Substitutions in a minibinder against a Spartinivicinus antitermination protein

A lone histidine sat on a helix in the binding site of the target, an antitermination protein from Spartinivicinus. The site also held a hydrophobic patch and several lysines and arginines. Every structure and binding outcome described here was computed, and none was measured.

Target sequence: MVNANVMALLAHGSINYEGVPGGTPQLTAEDVAGALGMGNLPREAYLLGLLKYAGDKTVLHELDRLVQEYVIRVGVREGWREPWPKEKKKSLFFFLQFSRQMINEVLNENICKTCNGTGIYQHKSVTRKCNCNNGKKELNKSGLAKNCCIAYKNWHNTWHSRYLECLKQLHKWDQEINYQLLRYLFSKSS

Starting minibinder, 94 residues: MSQVEELKKEIKELFEKTKNNENAQRVRELYKEYLKTGDINVFYELLIAVARYYSELSKLMYADDVTLSQEEEEELFGYIIDFILKLMDEVLKE

Backbone model:
Amino acid sequence: MVNANVMALLAHGSINYEGVPGGTPQLTAEDVAGALGMGNLPREAYLLGLLKYAGDKTVLHELDRLVQEYVIRVGVREGWREPWPKEKKKSLFFFLQFSRQMINEVLNENICKTCNGTGIYQHKSVTRKCNCNNGKKELNKSGLAKNCCIAYKNWHNTWHSRYLECLKQLHKWDQEINYQLLRYLFSKSS
Amino acid sequence: MSQVEELKKEIKELFEKTKNNENAQRVRELYKEYLKTGDINVFYELLIAVARYYSELSKLMYADDVTLSQEEEEELFGYIIDFILKLMDEVLKE
């Protein structure tokens, strides 16, 4: 029952493995959740940690909201304007997609919406190679623009750098989660 | 009926139950104000209100006994957004 993201963390962590025969310890979702609760993680990091490392998907609806609120705070600070001032509903939809895309990237769960992860798609009954980096988890600018329903030129010129700026904060939260798990979960003596 | 079709039914029922609640009314109020003023600060408040109502409607998708592919999640995302857009379109008829 060991979460794959916990296993990846163990592979890259600084845990001293000397003298522990037989490999990695067995860890439950409850062990992970307990470790996350031992510190003073920001709410966003705590929920992301539950989602990514404990497999608790029930928090995603709240995490979506909190990430959207963070993106809005950055937008206010940086003076961002809505991408389509005369198409207000389109702009609202964009910000929800923009925020959700960052969560999916931190989870390593990006899938290109045009090709649905296959790397190919149909256009007027012709099979074409998708320009999204093979439809999977490290989407290029084109794949990200398609997932956020915005033209590539606008994404490239304006929104990609804003995306990366906000994504850095989600990576910081993930780093705080990693530190918390290593400190309280893997460094304890049995 | 597939799990996605069951969820769509439940989300529709939840929308009908909640479309006059505090979250939904806040979306209506802010959209009206945004249409009148074009004020970017009202747009930001509207984004927050939409995110809150979306969170309320989407909670069903993430219950413990629900397993969805990424494609299925994206389909339900669009379905929920359509209800919120419908709510906002009703403001235009007032």
């Amino acid at each position: 029952m060991v979460n794959a993201n916990v296993m990846a963390l163990l592979a890259h962590g600084s845990i001293n493995y000397e003298g522990v025969p037989g490999g990695t310890p067995q860890l439950t979702a409850e062990d992970v959740a307990g470790a996350l609760g031992m510190g003073n993680l920001p709410r966003e990091a705590y929920l992301l940690g539950l989602l990514k490392y404990a497999g608790d998907k029930t928090v995603l609806h709240e995490l979506d909201r909190l990430v959207q609120e963070y993106v809005i705070r950055v937008g206010v600070r940086e003076g961002w304007r809505e991408p389509w001032p005369k198409e207000k509903k389109k702009s609202l939809f964009f910000f929800l997609q923009f925020s959700r895309q960052m969560i999916n990237e931190v989870l390593n769960e990006n899938i290109c919406k045009t090709c649905n992860g296959t790397g190919i798609y149909q256009h007027k009954s012709v099979t074409r190679k998708c320009n999204c980096n093979n439809g999977k988890k490290e989407l290029n600018k084109s794949g990200l623009a398609k997932n956020c329903c915005i033209a590539y030129k606008n994404w490239h010129n304006t929104w990609h750098s804003r995306y990366l700026e906000c994504l850095k904060q989600l990576h910081k939260w993930d780093q705080e989660i990693n530190y918390q798990l290593l400190r309280y979960l893997f460094s304890k003596s049995s | 009926m597939s799990q996605v079709e069951e969820l769509k039914k439940e989300i529709k029922e939840l929308f009908e139950k909640t479309k006059n609640n505090e979250n939904a009314q806040r979306v209506r109020e802010l959209y009206k104000e945004y249409l009148k003023t074009g004020d970017i600060n009202v747009f930001y408040e509207l984004l927050i209100a939409v995110a809150r109502y979306y969170s309320e409607l989407s909670k069903l998708m993430y219950a413990d006994d629900v397993t969805l592919s990424q494609e299925e999640e994206e389909e339900l995302f669009g379905y929920i957004i359509d209800f919120i857009l419908k709510l906002m379109d009703e403001v235009l008829k007032e």

The binder's third helix laid F43, Y44, L47 and I48 against a patch that included target I72, V76, L92 and F95, and farther along met target H61 through S55 and K59. Its fourth helix ran past target R100, L96, F93 and K89. Each mutant was compared with its parent, the best design up to that point.

The first mutant was Y62R, in the third helix, where the tyrosine rested against target T58 and L60 and hydrogen-bonded to target R100. Predicted binding was far weaker. The arginine touched target K57, T58 and L60 but brought a positive charge near R100, and binder S55 lost hydrogen bonds to target H61. Repulsion and the loss of the phenolic side chain may both have contributed.

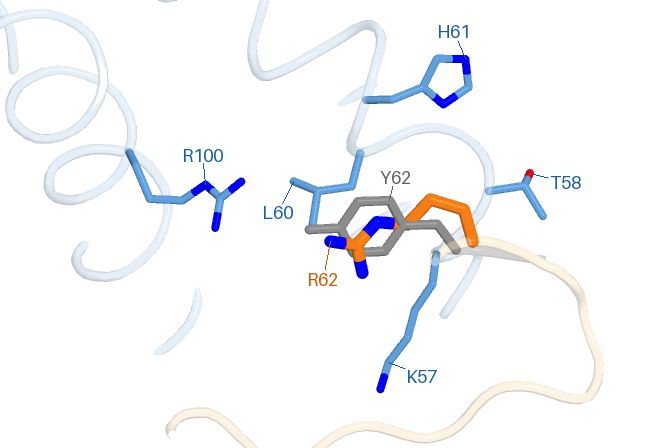
Binder Y62R, with the old side chain in gray, the new one in orange, and target K57, T58, L60, H61 and R100 in blue. Each close-up shows one of several predicted models, with close polar atoms joined by dashes; some don't hold up in repeat predictions, and the text doesn't count them.

E74N replaced a fourth-helix glutamate that only grazed target K113. The mutant outperformed the starting design in silico and became the parent. N74 hydrogen-bonded to target R100 in place of binder Y62, and binder F77 gained contact with the same arginine. The shorter, neutral amide perhaps allowed a better arrangement around it.

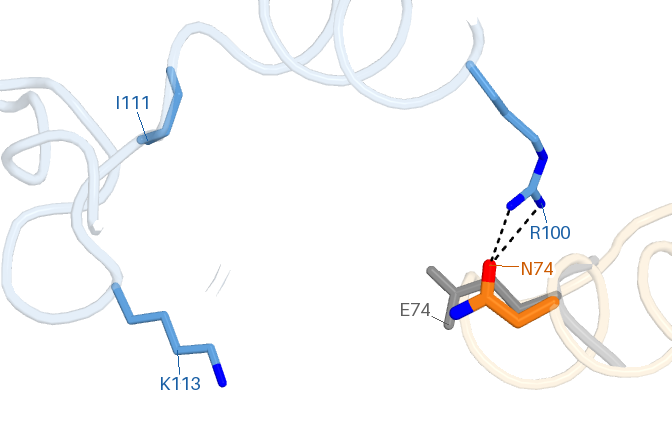
Binder E74N with target R100, I111 and K113.

S58V changed a third-helix serine that had only marginal contact with target H61. The modelled interaction got weaker. Valine packed against the histidine, but hydrogen bonds from binder S55 to H61 and from binder N74 to target R100 were lost. The branched side chain may have disturbed the polar contacts nearby.

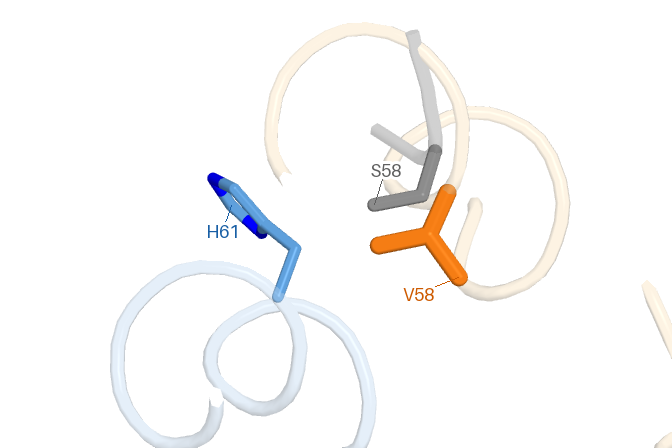
Binder S58V beside target H61.

D89E lengthened a fourth-helix acid that formed a salt bridge with target K89. This mutant was inferior by the score. Glutamate kept the bridge, while binder N74 lost its hydrogen bond to target R100. The extra reach bought no new contact, and nothing local explained the decline.

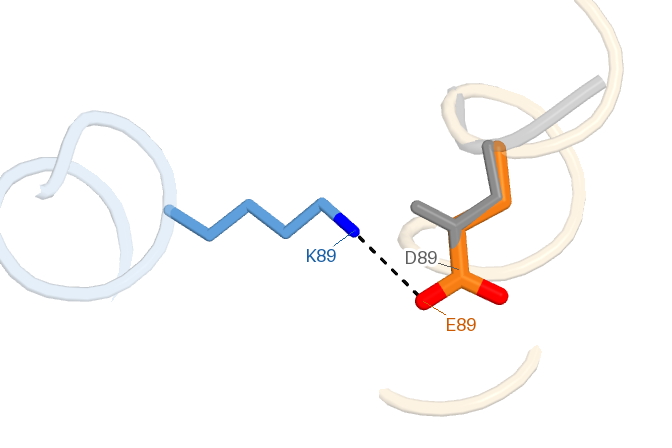
Binder D89E beside target K89.

A63D altered the loop between the third and fourth helices, where alanine brushed target K57 and T58. The substitution was expected to hurt binding. Aspartate barely reached K57 and formed no salt bridge. A charge without a partner may have been costly so close to the interface, though the contacts gave no clear cause.

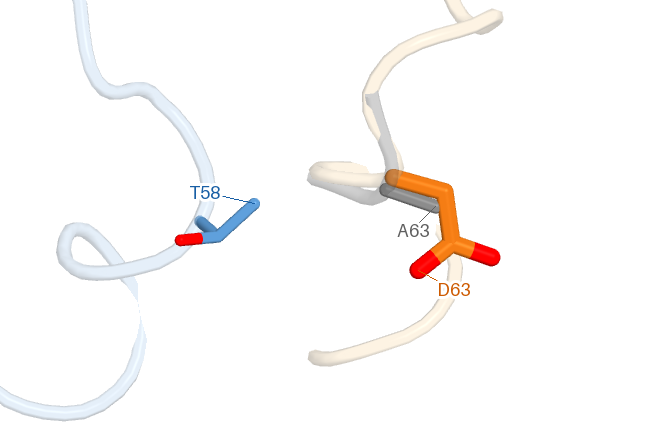
Binder A63D near target T58.

A63S put a small polar residue in place of the same lightly engaged alanine. Predicted binding was essentially unchanged, and alanine was retained. Serine only skimmed target K57, suggesting that a small neutral side chain was tolerated here but contributed little.

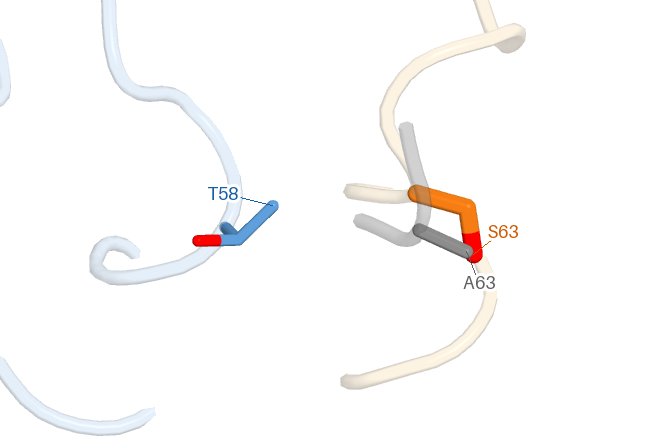
Binder A63S near target T58.

Y62F removed the hydroxyl from the tyrosine, which in this parent lay against target L60 and H61. The modelled interaction got much weaker. Phenylalanine stayed on L60, and its backbone hydrogen-bonded to that of target T58. Together with Y62R, this suggested that the hydroxyl mattered. However, the parent's Y62 had no hydrogen bond to target R100, so the contacts did not account for so large a loss.

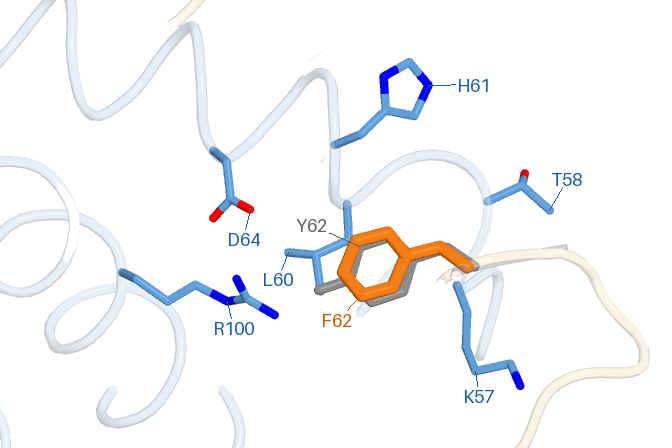
Binder Y62F among target K57, T58, L60, H61, D64 and R100.

K59F placed an aromatic ring in the third helix, where lysine lay against target H61. The mutant underperformed in silico by a wide margin. Phenylalanine still touched the histidine and binder I48 gained contact with target E69, but binder N74 lost its bond to target R100. Contact with H61 alone was apparently not enough.

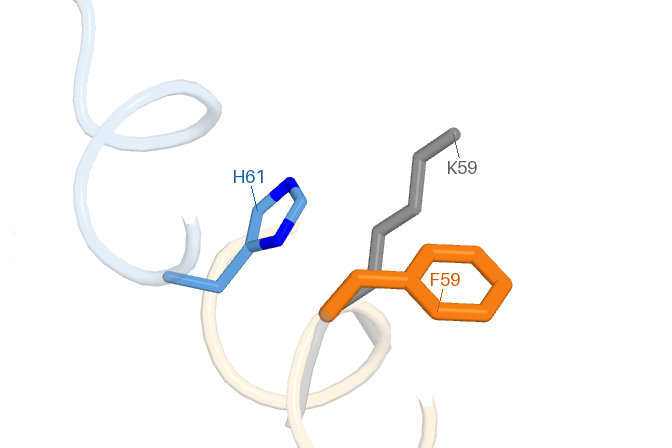
Binder K59F beside target H61.

K59I exchanged the same lysine on target H61 for a branched aliphatic residue. Predicted binding was much weaker. Isoleucine kept the histidine contact, while binder Y44 parted from target G75, and binder N74 and F77 left target R100 as binder Y62 bonded to it again. Hydrophobic bulk seemed a poor replacement for a flexible, charged chain.

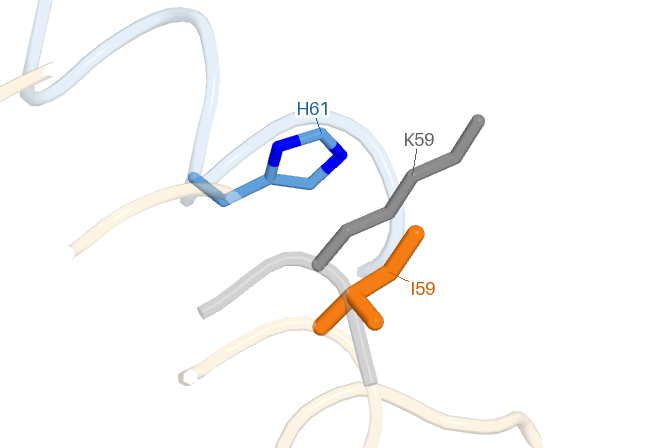
Binder K59I beside target H61.

K59H set a histidine against target H61 in place of the lysine. It was far inferior by the score. The two histidines touched, but the salt bridge between binder R52 and target E69 disappeared. Histidine is mostly uncharged at neutral pH, so polarity alone probably could not stand in for lysine.

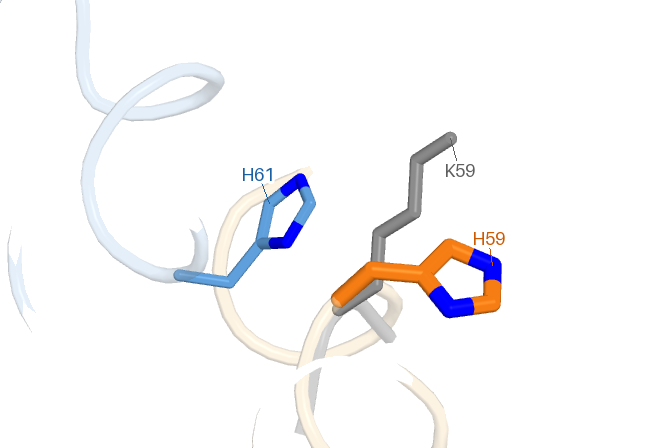
Binder K59H beside target H61.

K59S shortened the side chain facing target H61 to a serine. This was expected to hurt binding greatly. Serine still reached H61, but binder N74 and F77 lost their contacts with target R100. Since every replacement touched the histidine, lysine's advantage plausibly lay in its length or charge, although it showed no salt bridge.

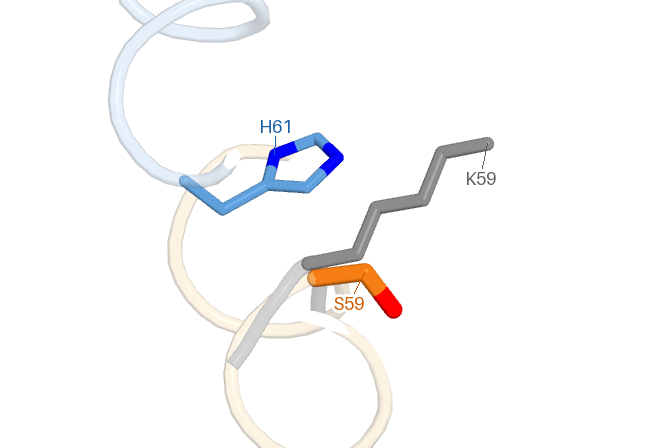
Binder K59S beside target H61.

L92E changed a leucine in the binder's fourth helix that had no lasting contact with the target. The modelled interaction got stronger, and this mutant, which also carried E74N, became the parent. Glutamate formed a salt bridge with target K89. The gain likely came from giving an idle position a charge complementary to the nearby target lysines.

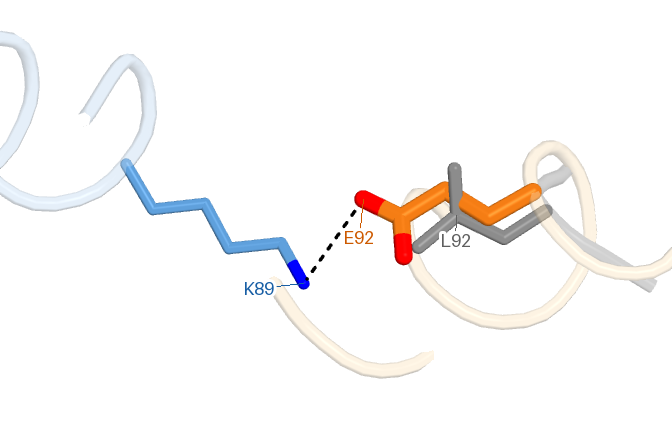
Binder L92E with target K89.

I48V trimmed a third-helix isoleucine that leaned on target I72. The mutant performed about like the parent in silico and was not carried forward. Valine preserved the contact, so the extra carbon appeared dispensable.

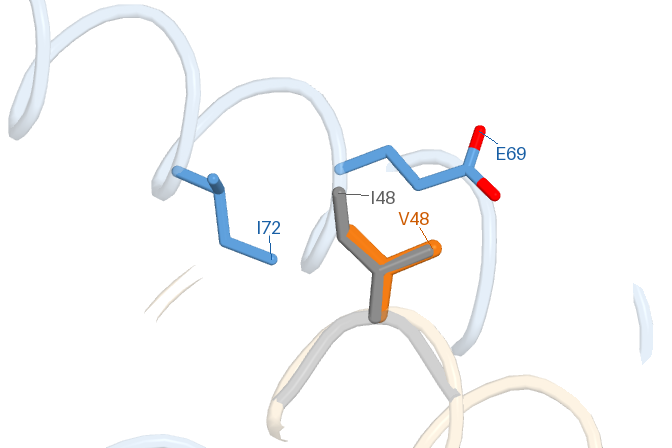
Binder I48V with target E69 and I72.

V66W enlarged a loop residue whose backbone hydrogen-bonded to target K57. Predicted binding stayed about the same, and valine was kept. Tryptophan made no persistent target contact, while binder Y62 came to rest on K57. The two changes may have offset each other, or the loop bond may have mattered little.

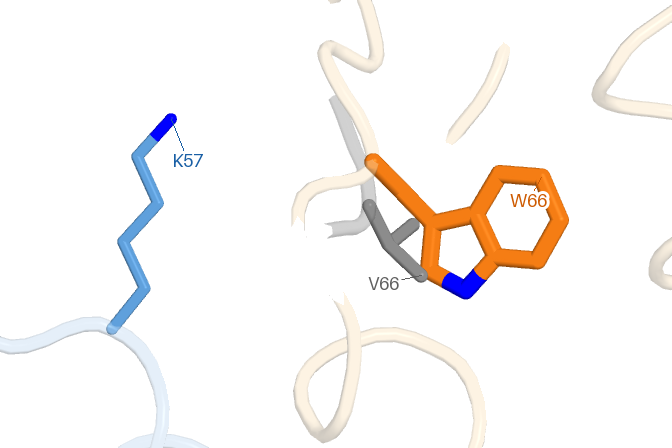
Binder V66W near target K57.

K59I was then made in the parent carrying L92E, where the lysine still lay on target H61. The mutant underperformed in silico, though the deficit was smaller than before. Isoleucine touched H61 and binder Y44 gained a hydrogen bond to the backbone of target G75, but binder L47 lost contact with target Q68 and L96. The distant changes differed between the two backgrounds, pointing to the missing lysine as the common cause.

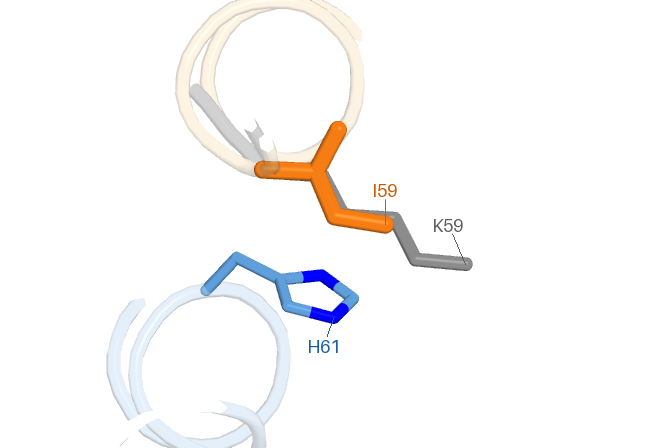
Binder K59I in the L92E background, beside target H61.

F77K replaced a fourth-helix phenylalanine that sat against target F93, L96 and R100. The mutant was superior by the score and was kept. Lysine still packed against F93 and L96 and added a hydrogen bond to target Q97, despite lying near the positive R100. Binder I48, V50 and Y54 gained contacts with target E69, L92 and L96, respectively, while binder Y34 and L35 lost their hold around target E82 and K88. The lysine's carbon chain probably preserved much of the packing while its amine supplied a polar contact.

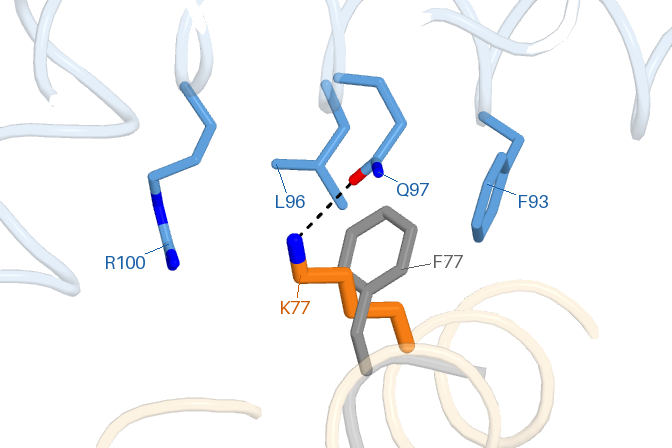
Binder F77K among target F93, L96, Q97 and R100.

The best design combined E74N, F77K and L92E. Its predicted binding was far stronger than that of the starting design, and its interface was modelled with confidence.

Final sequence: MSQVEELKKEIKELFEKTKNNENAQRVRELYKEYLKTGDINVFYELLIAVARYYSELSKLMYADDVTLSQEEENELKGYIIDFILKLMDEVEKE

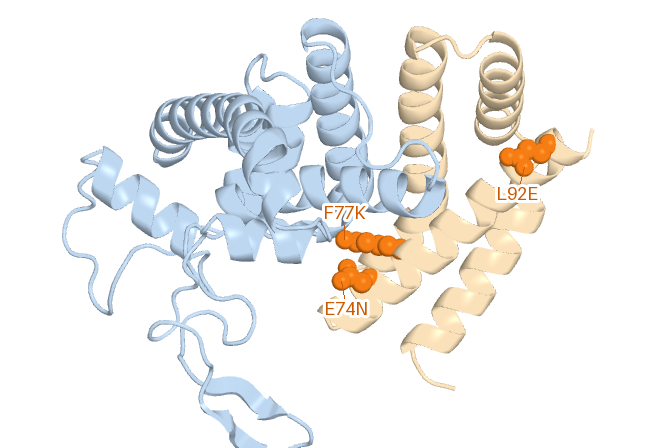
The final complex, with the target in pale blue, the binder in pale orange, and the side chains that differ from the start as orange spheres.

Some partners had shifted in the final model. Binder N74 lay against target F93, binder Y62 again hydrogen-bonded to target R100, and binder E92 paired with target K88 while binder D82 paired with target K89. The general chemistry of each position therefore seemed a safer guide than any single bond.

Overall, the predictions favored a binder that covered the target's hydrophobic patch with Y44, L47, I48 and I81, hydrogen-bonded to target H61 through S55, and paired R52 and E73 with target E69 and R100. Of these binder positions only 48 was varied, and valine served about as well as isoleucine. The strongest preferences were for lysine at binder position 59 and tyrosine at 62, where every replacement tried was predicted to weaken binding. The models also favored a neutral amide at 74, a lysine able to both pack and hydrogen-bond at 77, and an acid at 92 facing the target's lysines. They tolerated serine at 63 and tryptophan at 66, and argued against valine at 58, aspartate at 63 and the longer acid at 89.